The target is a lipocalin-like domain-containing protein from Flavobacteriaceae.

Target sequence: MKKIKMNYKMLLIIPFLGISCSSDDSNDSNISAEIFGKWKISSSKYGGNIENLDQCELLETFEFFENNKLDIKEYDQIGYNTNCTEVGSNTLLDYSVVNNVLTYTNPTGGYTGGEFTMKFYIRELSNQNLKLELFYEIDGYGQEGNVPASEIWISNWTKVN

Starting minibinder sequence: SQLEVIKEIRSETKRPRRRVRLSPIIYYMEENGEDVFTIEDLKEFLKDYPKSAHEKLEKLEKQ

This is the structural model for those sequences.
């Protein structure tokens, strides 16, 4: 859609730009600089229940770049292997933040499923803490909807430098 | 049944990004019959899943 409207001839004439320089919605739609950078998962709650993240699961990271790209790295013990292996990682995903809703789409959702999209409320965001609540999904089979209460994922992340 | 095993794996998958990837497999099997995938197909779909998922597939092979 849009980016910044040109702050050309019209913007400079008005006293202080307010409306026209607001790219999408100033605080509501634009990305807080605090989200940029790498975050490591610190806790997970699924359907109201605290999850015990094992040593591999705790390696998960989200890295948000200023160019609207997101890298996700996940780790697990695959099959009968006891080592932590990177799984399900995706790089250069498109993300957006609008009205405190983080949205990203995985453009390769598997064999033929196409893309899947996840939407999260950003419940906390500061220099050190990010709290996300998954509330909406669009799967690769074309079904979409609010996440049922039993599947709501609430995750906390801490900044990694 | 293959379908019920995949549904069980999905219900036990706590990572939403991996859980949601199983939904298309389930919907496709519900629409076209569960025998549209071989056990080898299912192993490939689940190659990035934990031991517990592979154990369920092995039990299925024994039946």
């Amino acid at each position: 859609m849009k980016k910044i409207k040109m702050n050309y001839k019209m913007l400079l004439i008005i006293p202080f730009l307010g409306i026209s320089c607001s790219s999408d919605d100033s605080n509501d739609s634009n990305i807080s600089a605090e989200i940029f950078g790498k975050w490591k998962i610190s806790s997970s709650k699924y359907g109201g229940n605290i999850e015990n993240l094992d040593q591999c699961e705790l390696l998960e990271t989200f890295e948000f770049f200023e160019n609207n790209k997101l890298d996700i790295k996940e780790y697990d013990q695959i099959g009968y292997n006891t080592n932590c292996t990177e799984v399900g990682s995706n790089t250069l995903l498109d993300y957006s933040v609008v009205n405190n809703v983080l949205t990203y789409t995985n453009p390769t959702g598997g064999y033929t499923g196409g893309e899947f999209t996840m939407k999260f409320y950003i419940r906390e965001l500061s220099n050190q803490n990010l709290k996300l609540e998954l509330f909406y999904e669009i799967d690769g089979y074309g079904q979409e909807g609010n996440v049922p209460a039993s599947e709501i994922w609430i995750s906390n992340w801490t900044k990694v430098n | 049944s293959q379908l019920e095993v995949i549904k069980e794996i999905r219900s036990e998958t706590k990572r939403p990004r991996r859980r949601v990837r199983l939904s298309p497999i389930i919907y496709y099997m519900e629409e076209n019959g569960e025998d549209v995938f071989t056990i080898e197909d299912l192993k490939e779909f689940l190659k990035d899943y934990p031991k517990s998922a592979h154990e369920k597939l092995e039990k299925l092979e024994k039946q």

All structures and binding outcomes here are computed predictions, and none comes from an experiment.

The first mutant changes Lys51 to His in the binder's fourth helix. The lysine rests against target Tyr80 and shares a backbone hydrogen bond with target Gly79. What this edit does, basically, is reduce predicted binding relative to the parent, the best design so far. No reliable bound structure emerges. A rigid imidazole ring may fit poorly beside Tyr80.

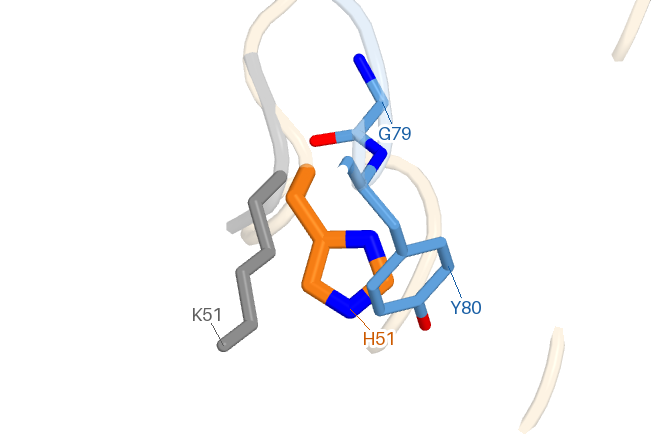
Lys51 to His overlaid on the parent's pose near target Gly79 and Tyr80, with the old side chain gray, the new one orange and target residues blue. Only one of the repeated predictions is pictured each time, with dashes for its possible hydrogen bonds; a bond that most other predictions lack is treated as absent in the text.

The next mutant combines Val20 to Met and Ile25 to Glu in the second helix. Val20 contacts target Phe116 and Asp139, while Ile25 meets target Tyr111. The predicted binding outlook is strongly negative, and the binder's placement becomes uncertain. Methionine may crowd its site, or glutamate may put a charge where a nonpolar surface is needed.

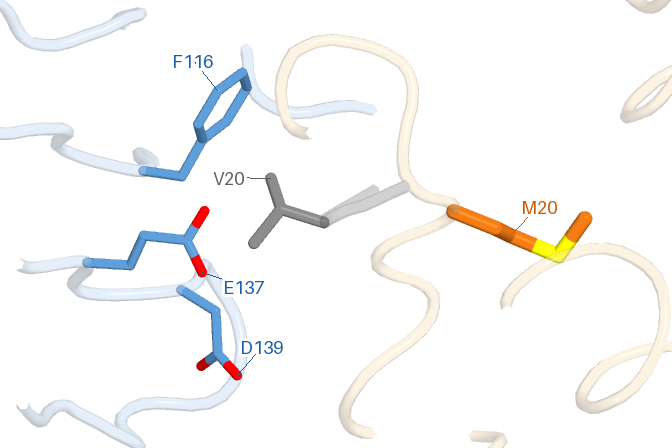
Val20 to Met on the parent's pose, with target Phe116, Glu137 and Asp139.

Arg18 to His is paired with Lys51 to Val. Arg18, in the second helix, forms a salt bridge with target Asp76, and Lys51 lies along target Gly79 and Tyr80. These edits leave predicted binding about as it is, and the parent stays. His18 hydrogen bonds to target Glu74, while Val51 touches Gly79 without the backbone bond. Neither original side chain seems essential, so the earlier histidine result probably reflects more than losing lysine.

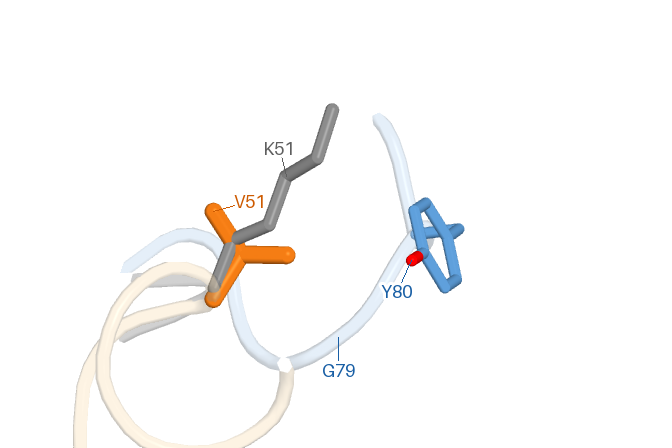
Lys51 to Val near target Gly79 and Tyr80, with the parent overlaid on the mutant's pose.

Phe45 to Leu alters a third-helix residue that leans on target Tyr111. This mutant is expected to associate about as readily as the parent, which is retained. Leucine reaches the same tyrosine, suggesting that a nonpolar side chain is enough, with or without a ring.

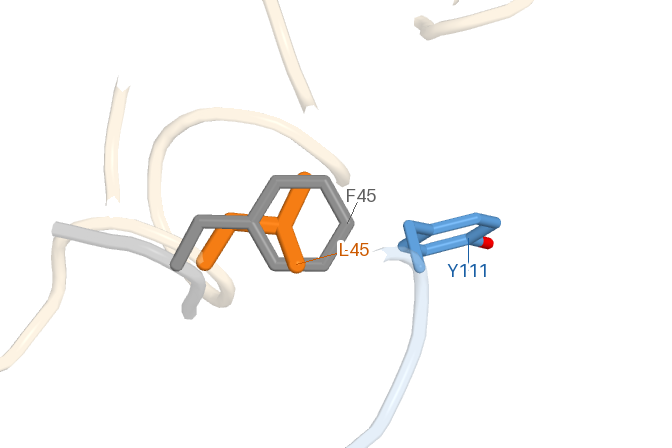
Phe45 to Leu beside target Tyr111.

Glu31 to Val changes a second-helix residue with no consistent target contact. What it does is sharply reduce predicted binding, leaving no dependable pose. The contacts do not explain this. Valine branches close to the backbone and favors helices less than glutamate does, so the cost could lie in the binder's own fold.

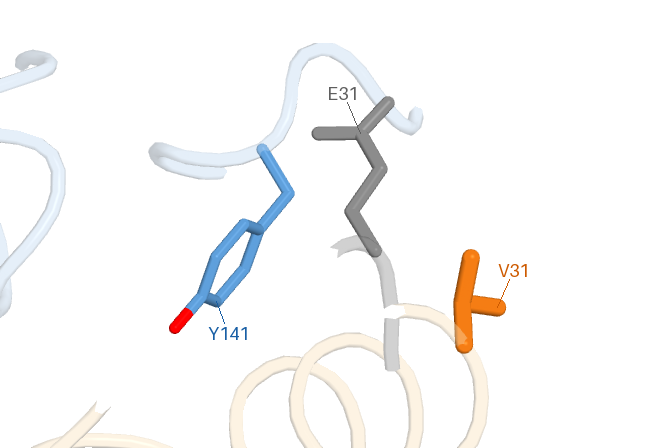
Glu31 to Val near target Tyr141.

Arg15 to Val falls in the loop before the second helix, where the arginine lies against target Glu57 and forms a salt bridge with Glu60. The computed outlook for binding is very poor, with no well-defined complex. A short, neutral side chain presumably cannot reach or complement these acidic residues.

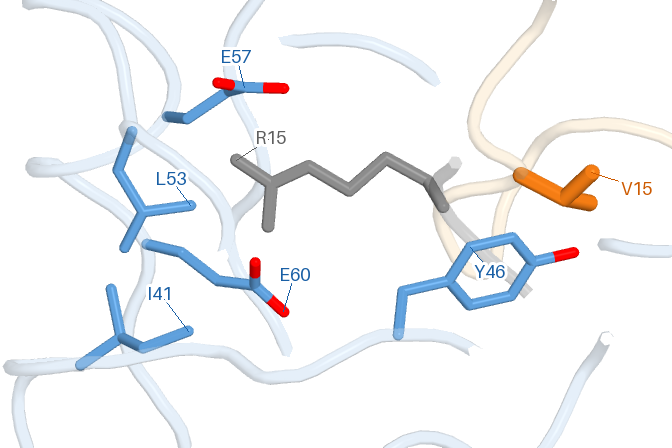
Arg15 to Val with target Leu53, Glu57 and Glu60.

At the start of the second helix comes Pro16 to Leu. The proline nestles against target Met118, Leu134 and Trp153. This edit greatly weakens predicted binding, and the model cannot place the binder reliably. Leucine is hydrophobic too, so the likely loss is proline's compact shape or its ability to fix the backbone where a helix begins.

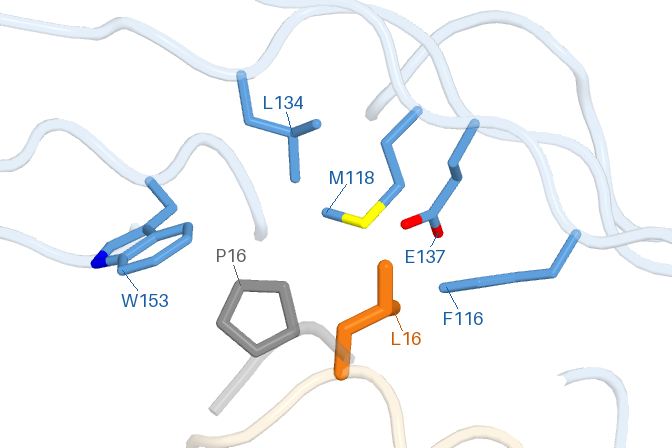
Pro16 to Leu among target Met118, Leu134 and Trp153.

Arg19 to Val and Ile25 to Leu are made together in the second helix. Arg19 hydrogen bonds to target Tyr46 and forms salt bridges with Glu137 and Glu151, while Ile25 touches target Tyr111. The mutant is predicted to associate far less readily than the parent and has no trustworthy pose. Losing the arginine's polar network is the more obvious suspect, but both mutants that replace Ile25 fare badly, so that edit may contribute.

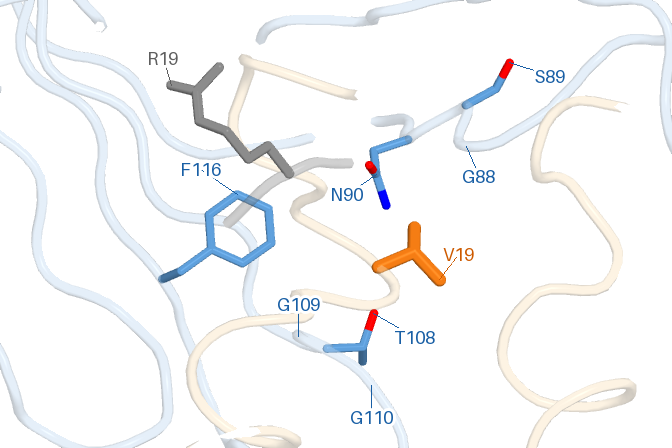
Arg19 to Val on the parent's pose, with target Asn90, Thr108 and Phe116.

Another pair is Arg17 to Gln and Pro50 to Asn. Arg17, in the second helix, reaches among target Ile72, Tyr104, Phe116 and Met118, forming a salt bridge with Glu74 and hydrogen bonds to Gly88, Asn90 and Asn106. Pro50, in a loop, only grazes target Asp76, Gln77 and Gly79. What these edits do is boost predicted binding greatly, and this mutant becomes the parent.

Gln17 still lies against Ile72, Tyr104 and Phe116 and now hydrogen bonds to Tyr104, while Asn50 remains peripheral. Nearby, binder Arg15, Arg18 and Val20 gain contacts with target Trp153, Val87 and Met118, respectively. A smaller, neutral amide may suit this partly hydrophobic pocket and let the helix settle. Asn50 could also help by freeing the loop, so neither edit can take sole credit.

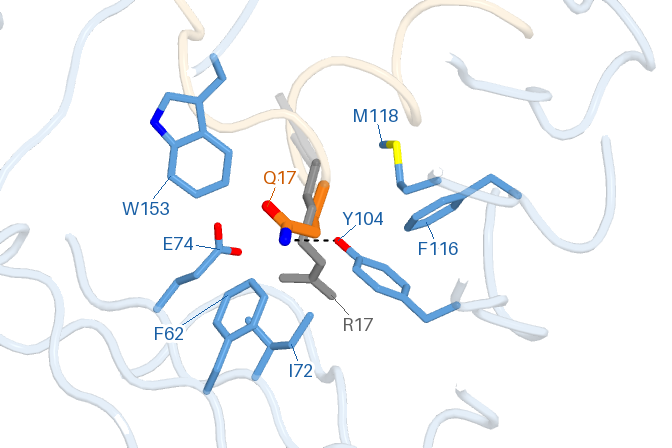
Arg17 to Gln among target Ile72, Glu74, Tyr104 and Phe116.

On this parent, Pro16 to Tyr is combined with Asp48 to Leu. Pro16 sits against target Met118, Leu134 and Trp153, and the loop residue Asp48 just brushes target Ile78, Val87 and Gly88. The predicted binding outlook is sharply negative, with no settled pose. As with leucine at position 16, a larger residue may spoil the proline's fit, although the Asp48 edit could add to the loss.

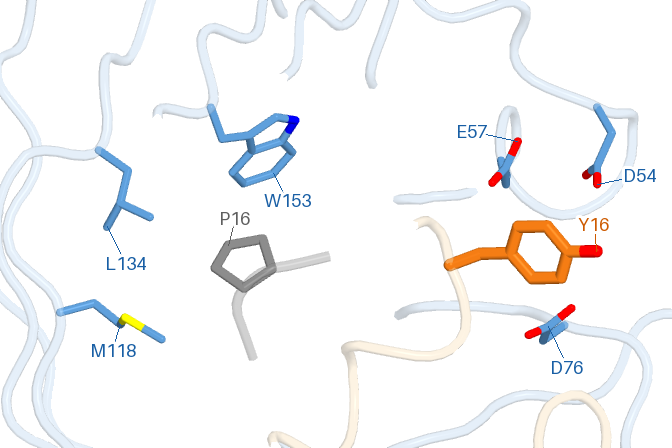
Pro16 to Tyr on the parent's pose, with target Met118, Leu134 and Trp153.

Glu55 to Arg and Glu58 to Ser both lie in the fourth helix. Each glutamate rests against target Tyr80, and Glu58 also hydrogen bonds to it. The edits severely weaken predicted binding, and the complex is no longer modelled with confidence. Serine may be too short to hold the tyrosine, or the charge reversal at 55 may disturb the helix's surroundings.

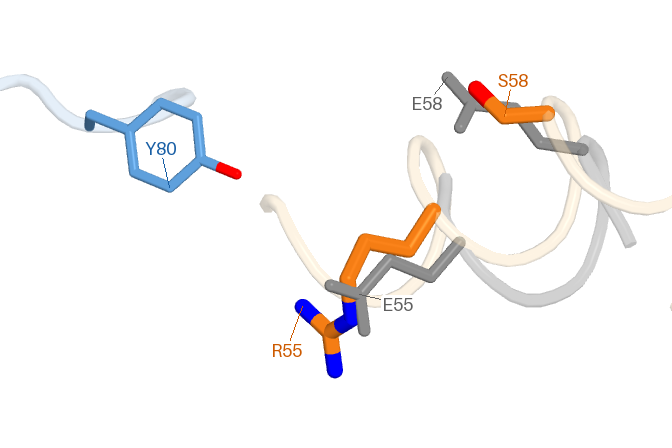
Glu55 to Arg and Glu58 to Ser around target Tyr80.

Tyr27 to Gly removes a second-helix ring that lies against target Tyr141 and Gln143. This mutant is expected to associate more readily than the parent and takes its place. The backbone of Gly27 hydrogen bonds to Tyr141. Binder Arg10 and Arg15 gain salt bridges with target Glu137 and Glu57, although some packing by Gln17, Arg21 and Phe45 is lost. The ring probably held the helix away from the target, a reminder that a side chain can make contacts and still be in the way.

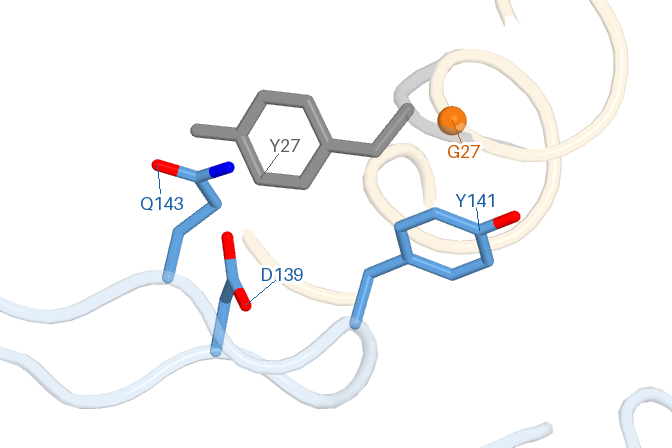
Tyr27 to Gly near target Asp139, Tyr141 and Gln143.

Gln17 to Asn comes with Tyr49 to Ser. In this parent, Gln17 contacts target Ile72, Asn90 and Phe116 and hydrogen bonds to Glu74 and Tyr104. Tyr49, in a loop, shares a backbone hydrogen bond with target Gly79. What the pair does is lower predicted binding, so the parent stands. The hydrogen bonds at both positions survive, but Asn17 no longer touches Ile72 or Asn90. The shorter amide may underfill the pocket, or the loop may miss the support of its tyrosine.

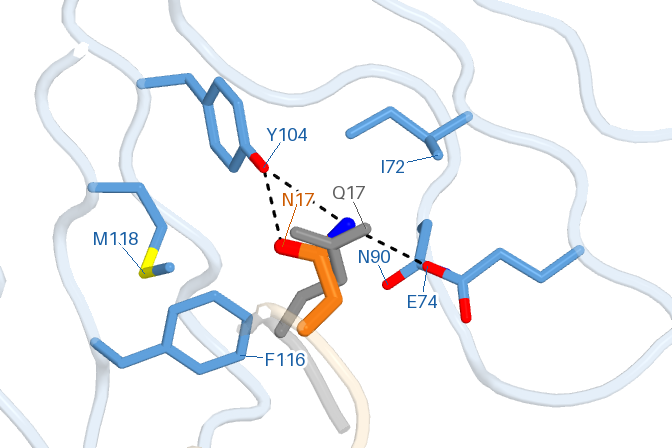
Gln17 to Asn with target Ile72, Glu74, Asn90 and Tyr104.

Arg15 to Ile replaces a loop residue that now forms salt bridges with target Glu51, Glu57 and Glu60 and touches Glu74 and Trp153. The computed binding outlook is strongly unfavorable, and no credible pose is found. Isoleucine fares like valine, which supports the idea that this acidic patch needs a long, positively charged partner.

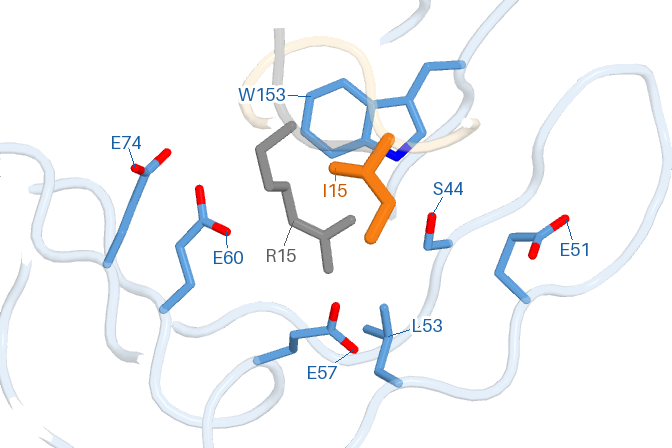
Arg15 to Ile with target Glu51, Glu57, Glu60 and Trp153.

Pro24 to Ala changes a residue within the second helix that now makes only glancing contact with target Gly113, Gly140 and Tyr141. The edit strengthens predicted binding and is carried into a new parent. Ala24 fits against target Asp139, Gly140 and Tyr141. Binder Gln17 regains its packing with target Tyr104, while Arg10 and Lys14 lose salt bridges with target Glu137 and Glu51. Proline interrupts backbone hydrogen bonding inside a helix, so alanine probably allows a more regular helix while staying small enough to sit close.

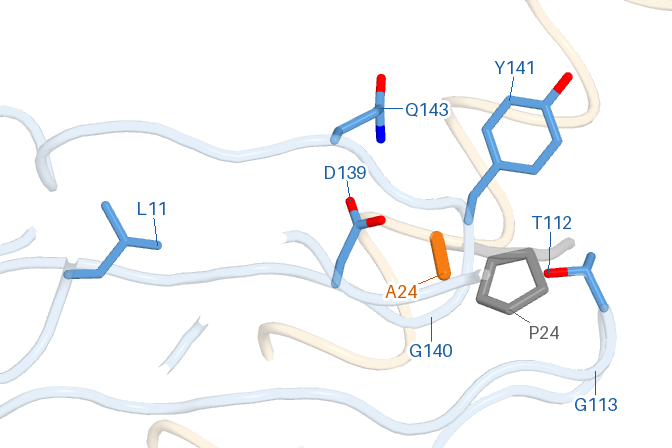
Pro24 to Ala beside target Asp139, Gly140 and Tyr141.

Lys14 to Leu affects a loop residue lying against target Tyr46 and Glu51. The mutant is predicted to associate much less readily than the parent, and its position on the target is unresolved. Even without a steady salt bridge, lysine's charge and flexibility probably suit this acidic neighborhood.

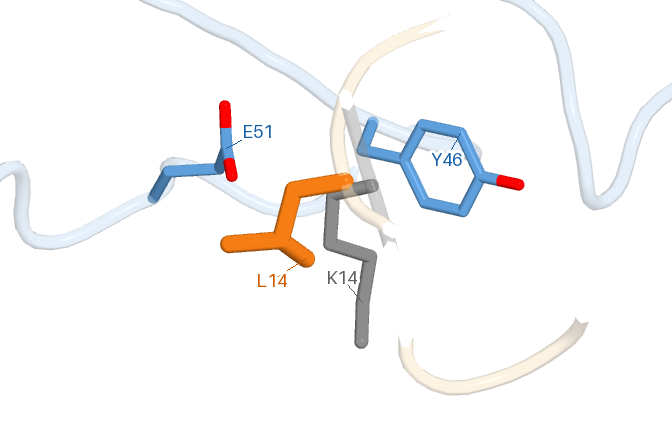
Lys14 to Leu near target Tyr46 and Glu51.

Lys14 to Tyr replaces the same lysine, beside target Tyr46 and Glu51, with a ring. What this edit does is cut predicted binding steeply. Tyr14 contacts target Tyr46 and Leu53 and hydrogen bonds to Glu57. However, binder Arg15 loses target Trp153, and Gln17 loses its hydrogen bonds to target Glu74 and Tyr104. Like leucine, tyrosine removes the charge, and its new contacts seem to come at the expense of more valuable ones.

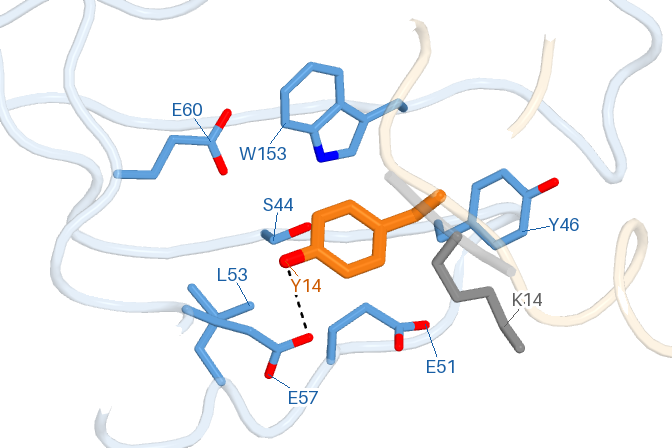
Lys14 to Tyr with target Tyr46, Leu53 and Glu57.

Tyr28 to Arg changes a second-helix residue resting on target Thr112 and Tyr141. The predicted binding outlook is roughly neutral, so the parent is kept. Arg28 still meets Tyr141 but not Thr112, and binder Pro16 loses contact with target Met118. Arginine's long chain and flat tip can apparently stand in for the ring.

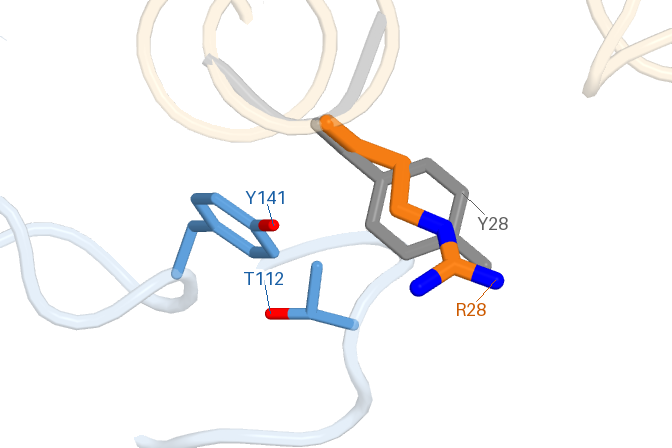
Tyr28 to Arg near target Thr112 and Tyr141.

Gly27 to Lys adds a side chain where this parent's second helix only skims target Tyr141 and Gln143. The edit weakens predicted binding. Lys27 touches both residues, and binder Arg15 gains a salt bridge with target Glu51. But Arg15 loses its bonds to target Glu57 and Glu60, and Gln17 loses its hydrogen bond to target Glu74. Since tyrosine and lysine both fare worse than glycine here, bulk probably shifts the helix out of its preferred position.

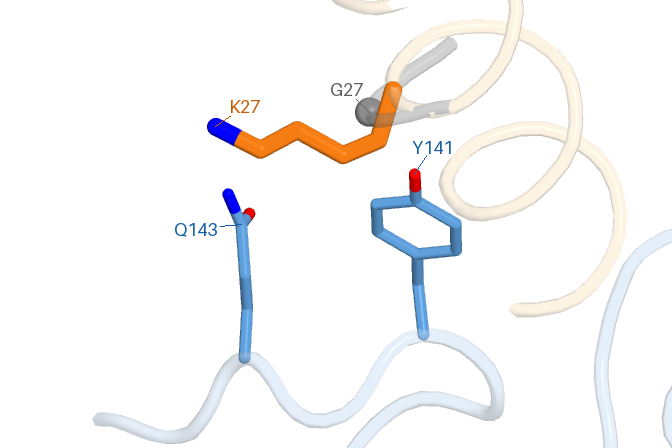
Gly27 to Lys beside target Tyr141 and Gln143.

The best design overall carries Arg17 to Gln, Pro24 to Ala, Tyr27 to Gly and Pro50 to Asn. It is predicted to bind far better than the starting design, through a confidently modelled interface.

Final sequence: SQLEVIKEIRSETKRPQRRVRLSAIIGYMEENGEDVFTIEDLKEFLKDYNKSAHEKLEKLEKQ

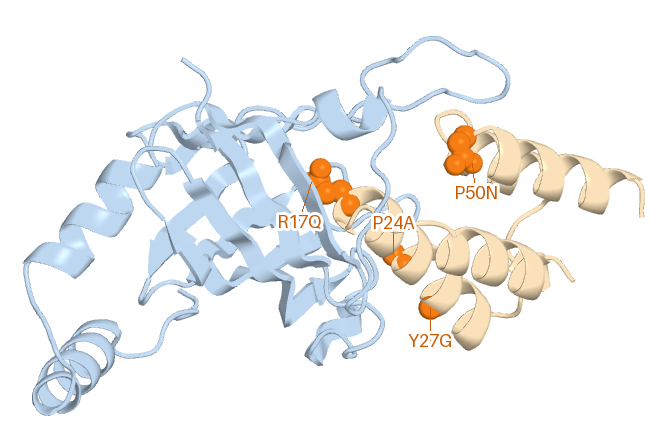
The whole final complex, with the target pale blue, the binder pale orange and the side chains that differ from the start as orange spheres.

For this target, the predictions favor an interface carried by the binder's second helix and the loop before it. Lys14 and Arg15 supply long, positive side chains to the acidic patch around target Glu51, Glu57 and Glu60, and Arg19 pairs with target Glu151. Pro16 fits compactly against target Met118, Leu134 and Trp153, with Val20 beside target Phe116. At position 17, glutamine's neutral amide appears to suit the pocket around target Glu74 and Tyr104, though it is only ever changed alongside another edit.

Further along, the predictions favor alanine at 24 and glycine at 27, leaving room for target Tyr141. Glu31 is worth keeping and hydrogen bonds to that tyrosine in the final model. A second patch holds target Gly79 through the backbone of binder residues 49 and 51, and target Tyr80 through Glu55 and Glu58. Positions 18, 28 and 45 tolerate the replacements tried.

The predictions argue against uncharged replacements at 14 and 15, larger residues at 16, proline at 24, bulk at 27, valine at 31 and histidine at 51. Paired edits also suggest caution at 19, 20, 25, 55 and 58. Above all, they disfavor adding a local contact when it disturbs the hold of Arg15 and Gln17 on the target.